Engineer: The target is eukaryotic translation initiation factor 3 subunit K: MASSFEQMRANVGKLLRGIDRYQFNPAYFQTNVTSQILLKALTNLPHTDFTLCKCMIDQTHQEERPIRQILYLGNLLETCHFQSFWVQRTLEENRELIDGITGFEDSVRKFICHVVGITYQTIEHRLLAEMLGDPLDTQVKVWMNKYGWTENEDGQIFIFNQEESVKPKNIVEKIDFESVSSIMATSQ

The starting design is a 65-residue minibinder: GRRRQLRRFAAIMFERFLRVFLSVLEDFLERNAGSDDDDAEAMLRAMLNALAPVYQRYQKFQKNN

In silico complex, binder last:
Amino acid sequence: MASSFEQMRANVGKLLRGIDRYQFNPAYFQTNVTSQILLKALTNLPHTDFTLCKCMIDQTHQEERPIRQILYLGNLLETCHFQSFWVQRTLEENRELIDGITGFEDSVRKFICHVVGITYQTIEHRLLAEMLGDPLDTQVKVWMNKYGWTENEDGQIFIFNQEESVKPKNIVEKIDFESVSSIMATSQ
Amino acid sequence: GRRRQLRRFAAIMFERFLRVFLSVLEDFLERNAGSDDDDAEAMLRAMLNALAPVYQRYQKFQKNN
């Protein structure tokens, strides 16, 4: 099996062969691409990808829209303020950002269920629906069934039989910094 | 030493950013498989440009620590 480093290098190599000679210009910040990277990192919660990616972005760019808005959304998710996150998602600017990442909302719901699974022994059905951003209660039973959670007559959902977990990638990958470094050096 | 730990932390941060970047890039390549229009090329150039300031930040951090 080819390692993810080898796949990564091959993908970068394919890109470079398909592009005419190109000079990287480090003064050109790419807001839309950076936004996609940050939002994609949020789909991997509870992994710390988002926090670490944020550290690689200059603070002046972190204060500008839409980066600032994405960082605010990420903070809400990382601090488990899920109801506030769903309110913020209803704003048009934030919807446009989120809609750019396929499956973003379901990735968030998966993270919420992970948090619920490690936090509660029982949770009220209405509260779970609110946390999942599901005011019409159309998806709660689907998510419950995915994790084996059961509900009694009083609307209490039992978590005791938690068998699903968010599994981090166990593959330790080493990124070939020298290959990326060489590409960037020759492009300037 | 403290300097070695800081350099390792910076490498971890850059590694995470690069991994997420490549995921976004692979999604783009899959959506545009078999397409060679000018918009796809312009986006690819923008994606490569997005790495430059991040890589510069990483290099600066490595040199200063």

Where does it sit?

Analyst: Its two helices lie across a mostly helical, largely hydrophobic surface. In the first, Met13, Phe17, Val20 and Val24 cover a patch that includes the target's Ile37, Leu52, Cys53 and Met56, while Asp27 forms a salt bridge with target Lys40. The second reaches the target's Val33, Met184 and loop residues such as Phe24 and Gln30. Every structure and outcome here is computed, with nothing measured in a lab. Each design is compared with the working design, the best so far.

Engineer: Could L48A+N49E boost affinity for the target?

Analyst: No, predicted binding stays about level, so the starting design remains the working design. On the second helix, Leu48 and its alanine replacement both only graze the target around Ile19. Glu49 trades asparagine's hydrogen bond to target Tyr22 for one to Gln30, and leans on target Phe24. That may be a roughly even exchange.

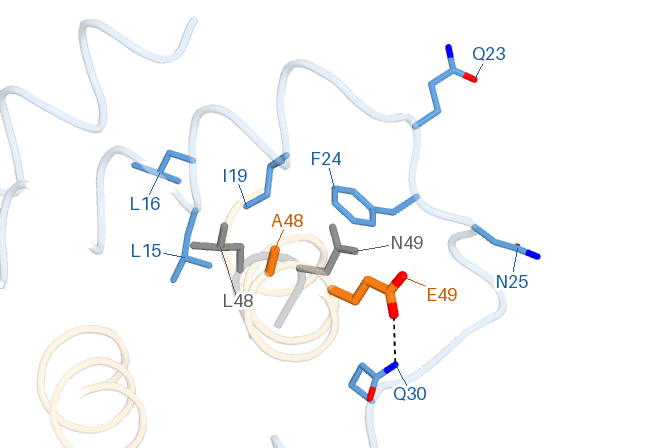
L48A+N49E near target Leu15, Ile19, Phe24 and Gln30, with old side chains gray, new ones orange and target residues blue. Throughout, dashed lines are the polar contacts of just the one model drawn; the discussion ignores those that don't recur across predictions.

Engineer: E15Y+L22I: keep or toss, binding-wise?

Analyst: Toss; predicted binding is far worse. On the first helix, Glu15 lies against target Ile175 and Phe177, and Leu22 against target Met8. The variant cannot be placed reliably, so there are no new contacts to show which change is responsible.

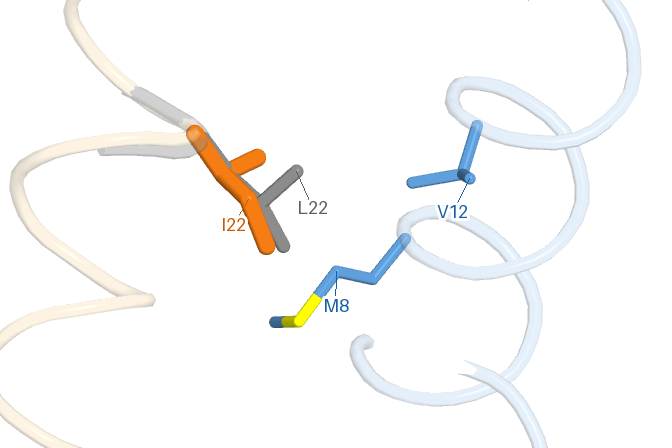
L22I near target Met8 and Val12, with the variant laid onto the earlier pose.

Engineer: What's the verdict on E15P+R16A+L22I?

Analyst: Unfavourable, with weaker predicted binding. The binder shifts, and Pro15 loses glutamate's contacts with target Ile175 and Phe177. Ala16 still meets target Leu52, as arginine does, while Ile22 moves from target Met8 to Val12. Proline lacks the backbone hydrogen that a helix needs, which makes it a plausible but unproven culprit.

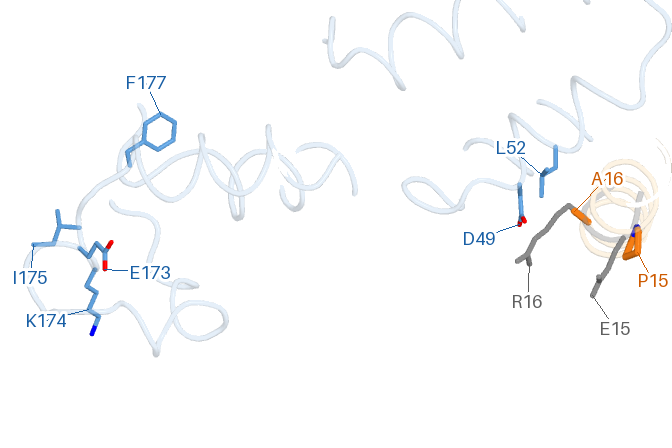
E15P and R16A near target Asp49, Leu52, Glu173, Ile175 and Phe177.

Engineer: Could S23G+N49E strengthen binding?

Analyst: Yes, it likely does, and this becomes the working design. Position 23 only brushes target Lys40 as either serine or glycine. Glu49 again hydrogen-bonds to target Gln30 in place of Tyr22. The pose shifts: binder Met13 leaves target Cys55 and gains Phe177 and Val180, and binder Arg16 gains a hydrogen bond to target Thr48. The new seating may explain the gain, though neither change is tested alone.

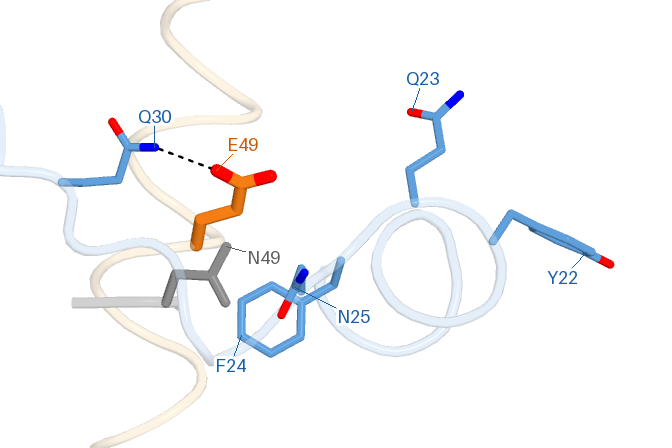
N49E near target Tyr22, Phe24 and Gln30.

Engineer: V24A+M43N+N65H: keep or toss?

Analyst: Toss; binding is expected to worsen sharply. Binder Val24 fits against target Gln36, Ile37 and Lys40, whereas the smaller alanine reaches only Ile37. Asn43 loses methionine's faint touch on target Val33 and Gln36, and His65, at the binder's tail, just skims target Ser187. Thinner packing at 24 could account for part of the loss.

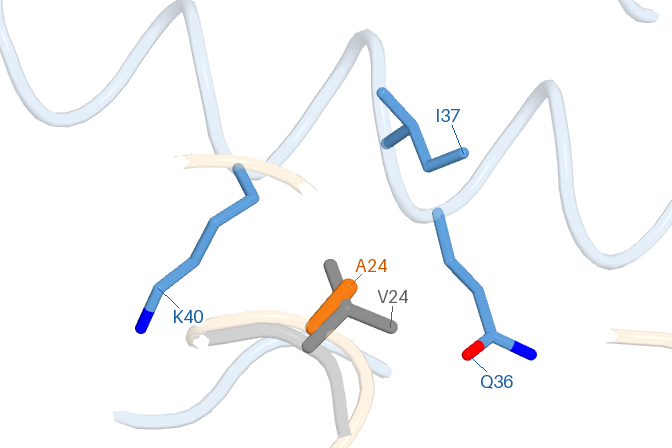
V24A near target Gln36, Ile37 and Lys40.

Engineer: What's the verdict on M13V+Y55H?

Analyst: Unfavourable; predicted binding weakens. Binder Met13 spans from target Leu52 and Met56 across to Phe177 and Val180, while valine keeps only the Leu52 and Met56 side. Position 55 makes only glancing contact before and after. The pose shifts, and binder Arg16 loses a salt bridge with target Glu173. Methionine's reach probably helps bridge these target helices.

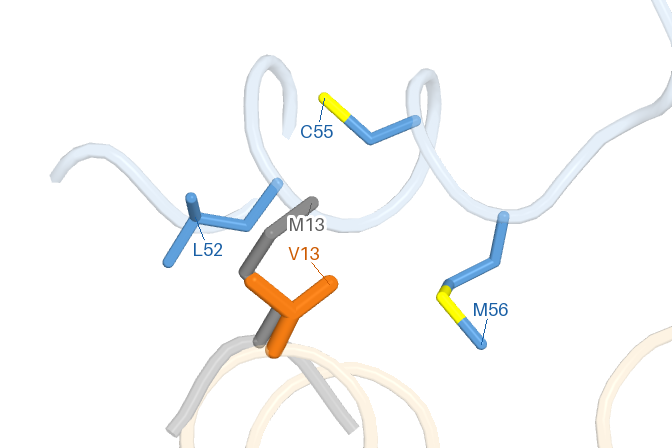
M13V near target Leu52, Cys55 and Met56, with the old binder laid onto the new pose.

Engineer: Could F9I+F21A raise affinity?

Analyst: No, it likely lowers it greatly, and no dependable pose emerges. In the working design, Phe9 rests on target Val180 and Phe21 only grazes target Ile37. Removing large rings could disturb the binder's own packing as well as its interface, but the contacts don't settle that.

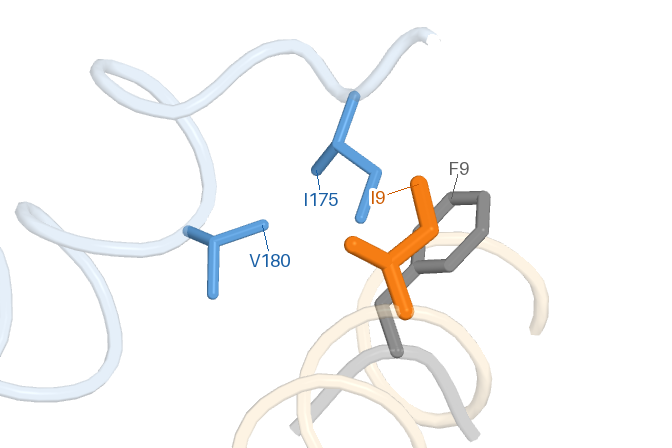
F9I near target Ile175 and Val180.

Engineer: Keep or toss L22I+M43E+P53H?

Analyst: Toss; modelled binding worsens. Ile22 and Glu43 make only slight contact, replacing residues that make little or none. His53 goes beyond proline's light touch on target Phe24, lying against target Pro26 and hydrogen-bonding to its backbone. But the binder shifts, and its Arg16 loses target Thr48 and Glu173. The new bond apparently fails to repay those losses.

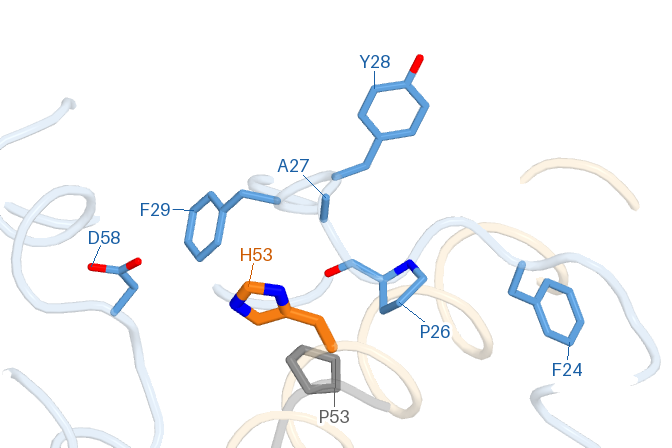
P53H near target Phe24, Pro26 and Ala27.

Engineer: What's the verdict on F9I+A42G+M47F?

Analyst: Very favourable: predicted binding improves greatly, making this the working design. Ile9 keeps phenylalanine's contact with target Val180 and adds Asp176. Position 42 stays off the target, and Phe47 sits on target Val33 as methionine does. A ring may cover that hydrophobic spot better, but these modest contact differences neither explain the size of the gain nor single out a change. Since Ile9 is tolerated here, F21A looks the likelier problem in F9I+F21A.

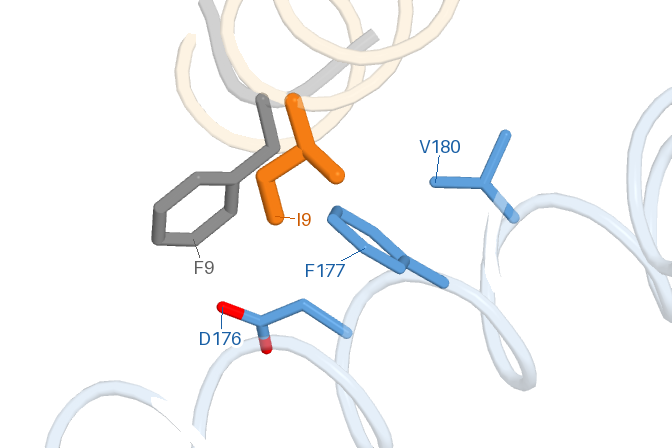
F9I near target Asp176, Phe177 and Val180.

Engineer: Could E26D+L48Y+F61K improve binding?

Analyst: No, it likely reduces it greatly. Position 26 stays clear of the target. Tyr48 extends leucine's contact with target Leu15 to Leu16, Ile19 and Tyr22. However, Lys61 gives up phenylalanine's hold on target Val180, Ile183 and Met184, and as the pose shifts, binder Leu6 and Ile9 lose that same helix. A charged side chain probably suits this greasy patch poorly.

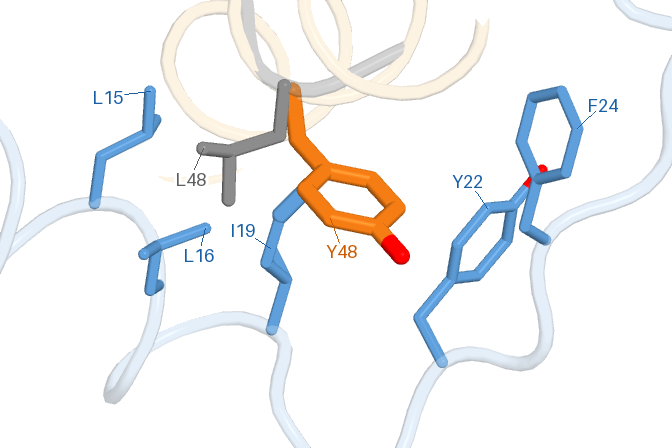
L48Y near target Leu15, Leu16, Ile19 and Tyr22, with the old binder laid onto the new pose.

Engineer: V24A+N65H: keep or toss?

Analyst: Toss; computed binding worsens. This time Ala24 holds target Ile37 and Lys40 but again loses Gln36. His65 brushes target Ile183 and Ser187, where asparagine has no stable contact. Valine's extra bulk seems useful, although the two changes are never separated.

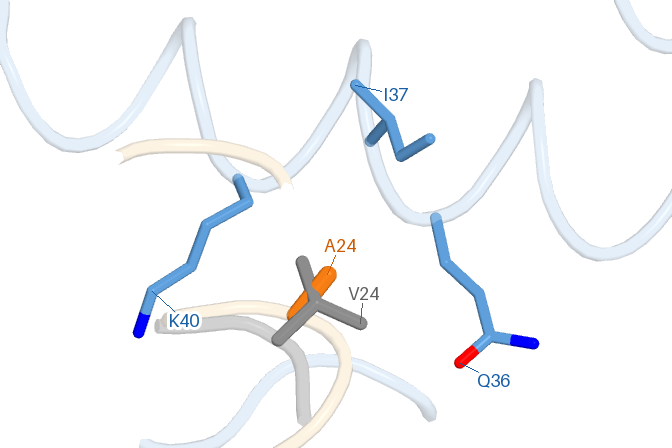
V24A beside target Gln36, Ile37 and Lys40.

Engineer: What's the verdict on L44Y+F61L?

Analyst: Very unfavourable, with much weaker predicted binding. Tyr44 only skims target Leu15, from a position that otherwise sits off the interface. Leu61 keeps target Ile183 but loses Val180 and Met184, and binder Ile9 and Phe14 lose target Asp176 and Met56, respectively. Together with the lysine result, this suggests that position 61 needs a broad ring as well as hydrophobicity.

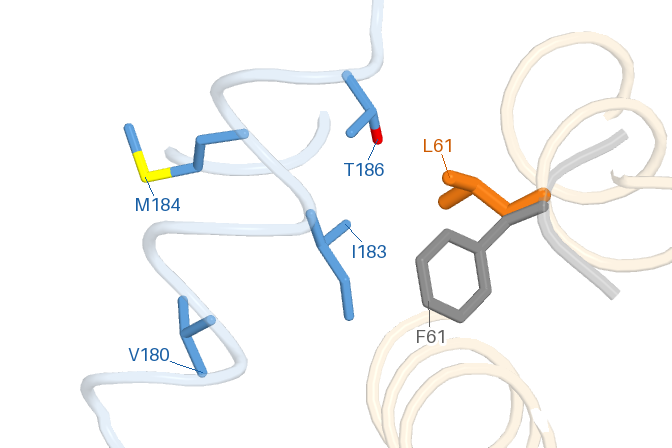
F61L near target Val180, Ile183 and Met184.

Engineer: Could V24N+R31E tighten binding?

Analyst: No, it likely weakens it greatly, leaving no trustworthy pose. Asparagine puts a polar amide where valine meets target Gln36, Ile37 and Lys40. Glutamate reverses the charge of binder Arg31, which hydrogen-bonds to target Thr102. Either could hurt, though the result agrees with the alanine designs in favouring valine at 24.

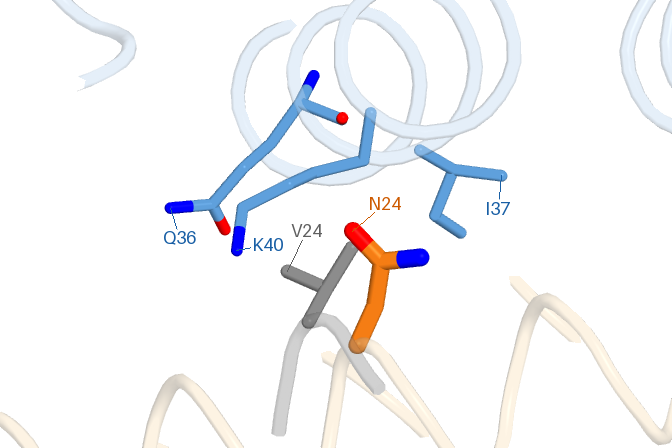
V24N near target Gln36, Ile37 and Lys40.

Engineer: Keep or toss F47I+Q59Y?

Analyst: Toss; expected binding drops. Ile47 still meets target Val33, but neighbouring binder Ala46 loses target Gln30. Tyr59 gives up glutamine's faint contact with target Asp20. The ring at 47 may seat this stretch of helix better, though the contacts give only weak clues.

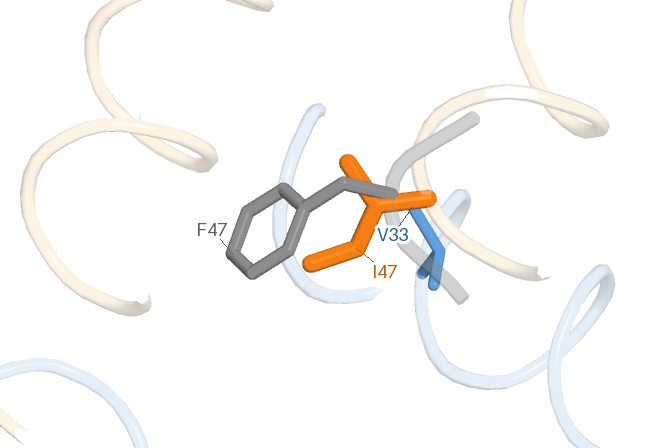
F47I near target Val33.

Engineer: What's the verdict on L48F+E49Q?

Analyst: Unfavourable; binding is predicted to weaken. Phe48 meets target Leu15 just as leucine does. Gln49 keeps glutamate's contacts with target Phe24 and Gln30 and adds hydrogen bonds to the target backbone at Asn25 and Tyr28, while binder Ala46 loses Gln30. The contacts don't readily explain the decline, and extra hydrogen bonds evidently guarantee nothing.

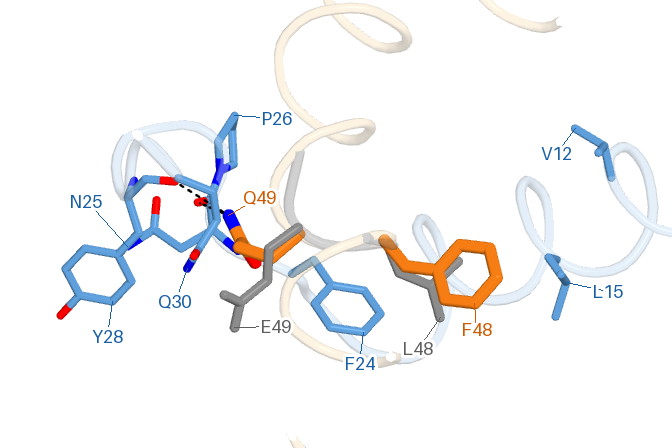
L48F+E49Q near target Leu15, Phe24, Asn25, Tyr28 and Gln30.

Engineer: Could F17V+F21N boost affinity?

Analyst: No, it likely cuts it steeply, and the binder has no reliable placement. Its Phe17 normally nestles among target Ile37, Cys53 and Met56, a space valine would probably underfill. Phe21 only grazes target Val12 and Ile37, yet both designs that replace it fare badly, hinting at a supporting role.

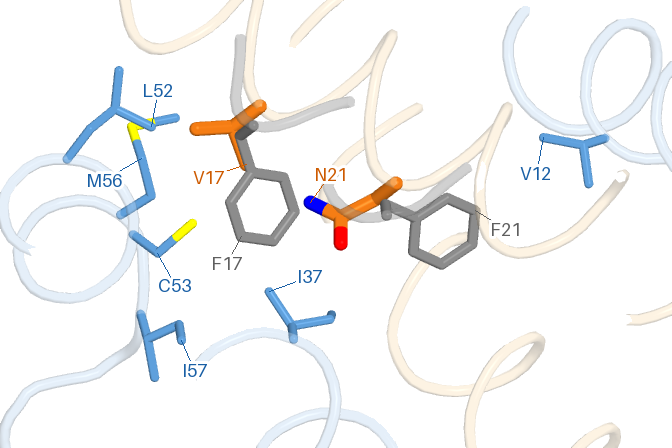
F17V+F21N near target Val12, Ile37, Cys53 and Met56, with the variant laid onto the earlier pose.

Engineer: F17Y+F47K: keep or toss?

Analyst: Toss; predicted binding is far worse, again without a credible pose. Tyr17 would bring a hydroxyl into the nonpolar space among target Ile37, Cys53 and Met56. Lys47 would put a charge where phenylalanine covers target Val33. Both plausibly impose a cost for burying polar groups, and their effects can't be separated.

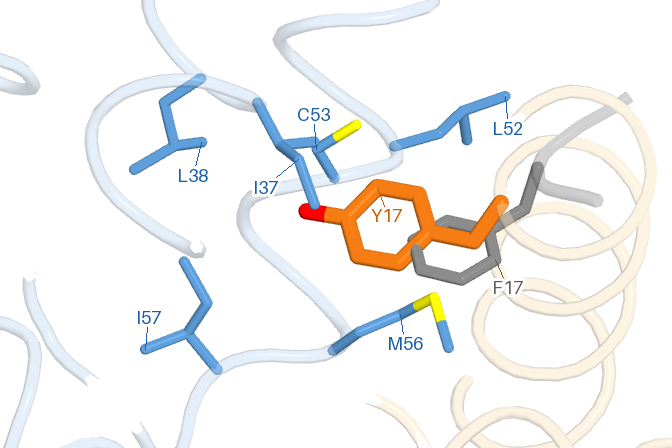
F17Y near target Ile37, Leu52, Cys53 and Met56.

Engineer: Which design comes out best overall?

Analyst: The one carrying F9I+S23G+A42G+M47F+N49E, with a confidently modelled interface and far better predicted binding than the start: GRRRQLRRIAAIMFERFLRVFLGVLEDFLERNAGSDDDDAEGMLRAFLEALAPVYQRYQKFQKNN

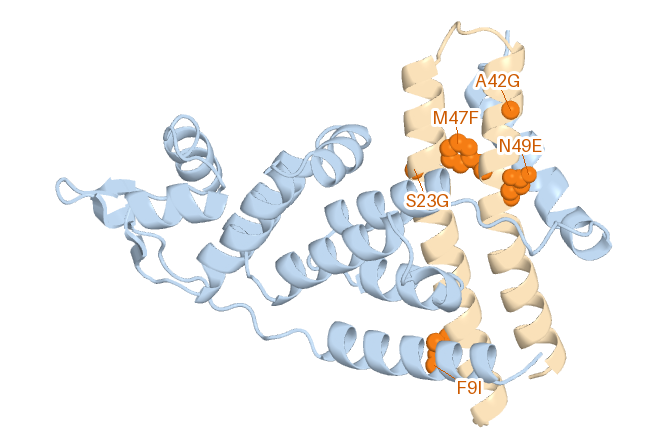
The whole final complex, with the target pale blue, the binder pale orange and side chains that differ from the start as orange spheres.

Engineer: So what does this target want from a binder?

Analyst: The predictions favour well-fitted hydrophobic side chains with polar contacts alongside, though changes come in groups, so each preference is an inference. On the binder's first helix, that means phenylalanine at 17 against target Ile37, Cys53 and Met56, valines at 20 and 24 beside target Ile37 and Lys40, and a long methionine at 13 reaching target Phe177 and Val180. Isoleucine fits at 9, and Phe21 seems worth keeping despite its slight contact.

On the second helix, they favour phenylalanine at 47 over target Val33 and at 61 over target Val180, Ile183 and Met184, with Leu48 by target Leu15 and Glu49 by target Phe24 and Gln30. The best design's polar links include binder Arg16 to target Thr48, Asp49 and Glu173, binder Asp27 to target Lys40, and binder Arg31 to target Thr102.

They argue against shrinking binder positions 13, 17, 21, 24 or 61, putting polar or charged groups at 17, 24, 47 or 61, placing proline within the first helix, and gaining a peripheral contact at the expense of established ones.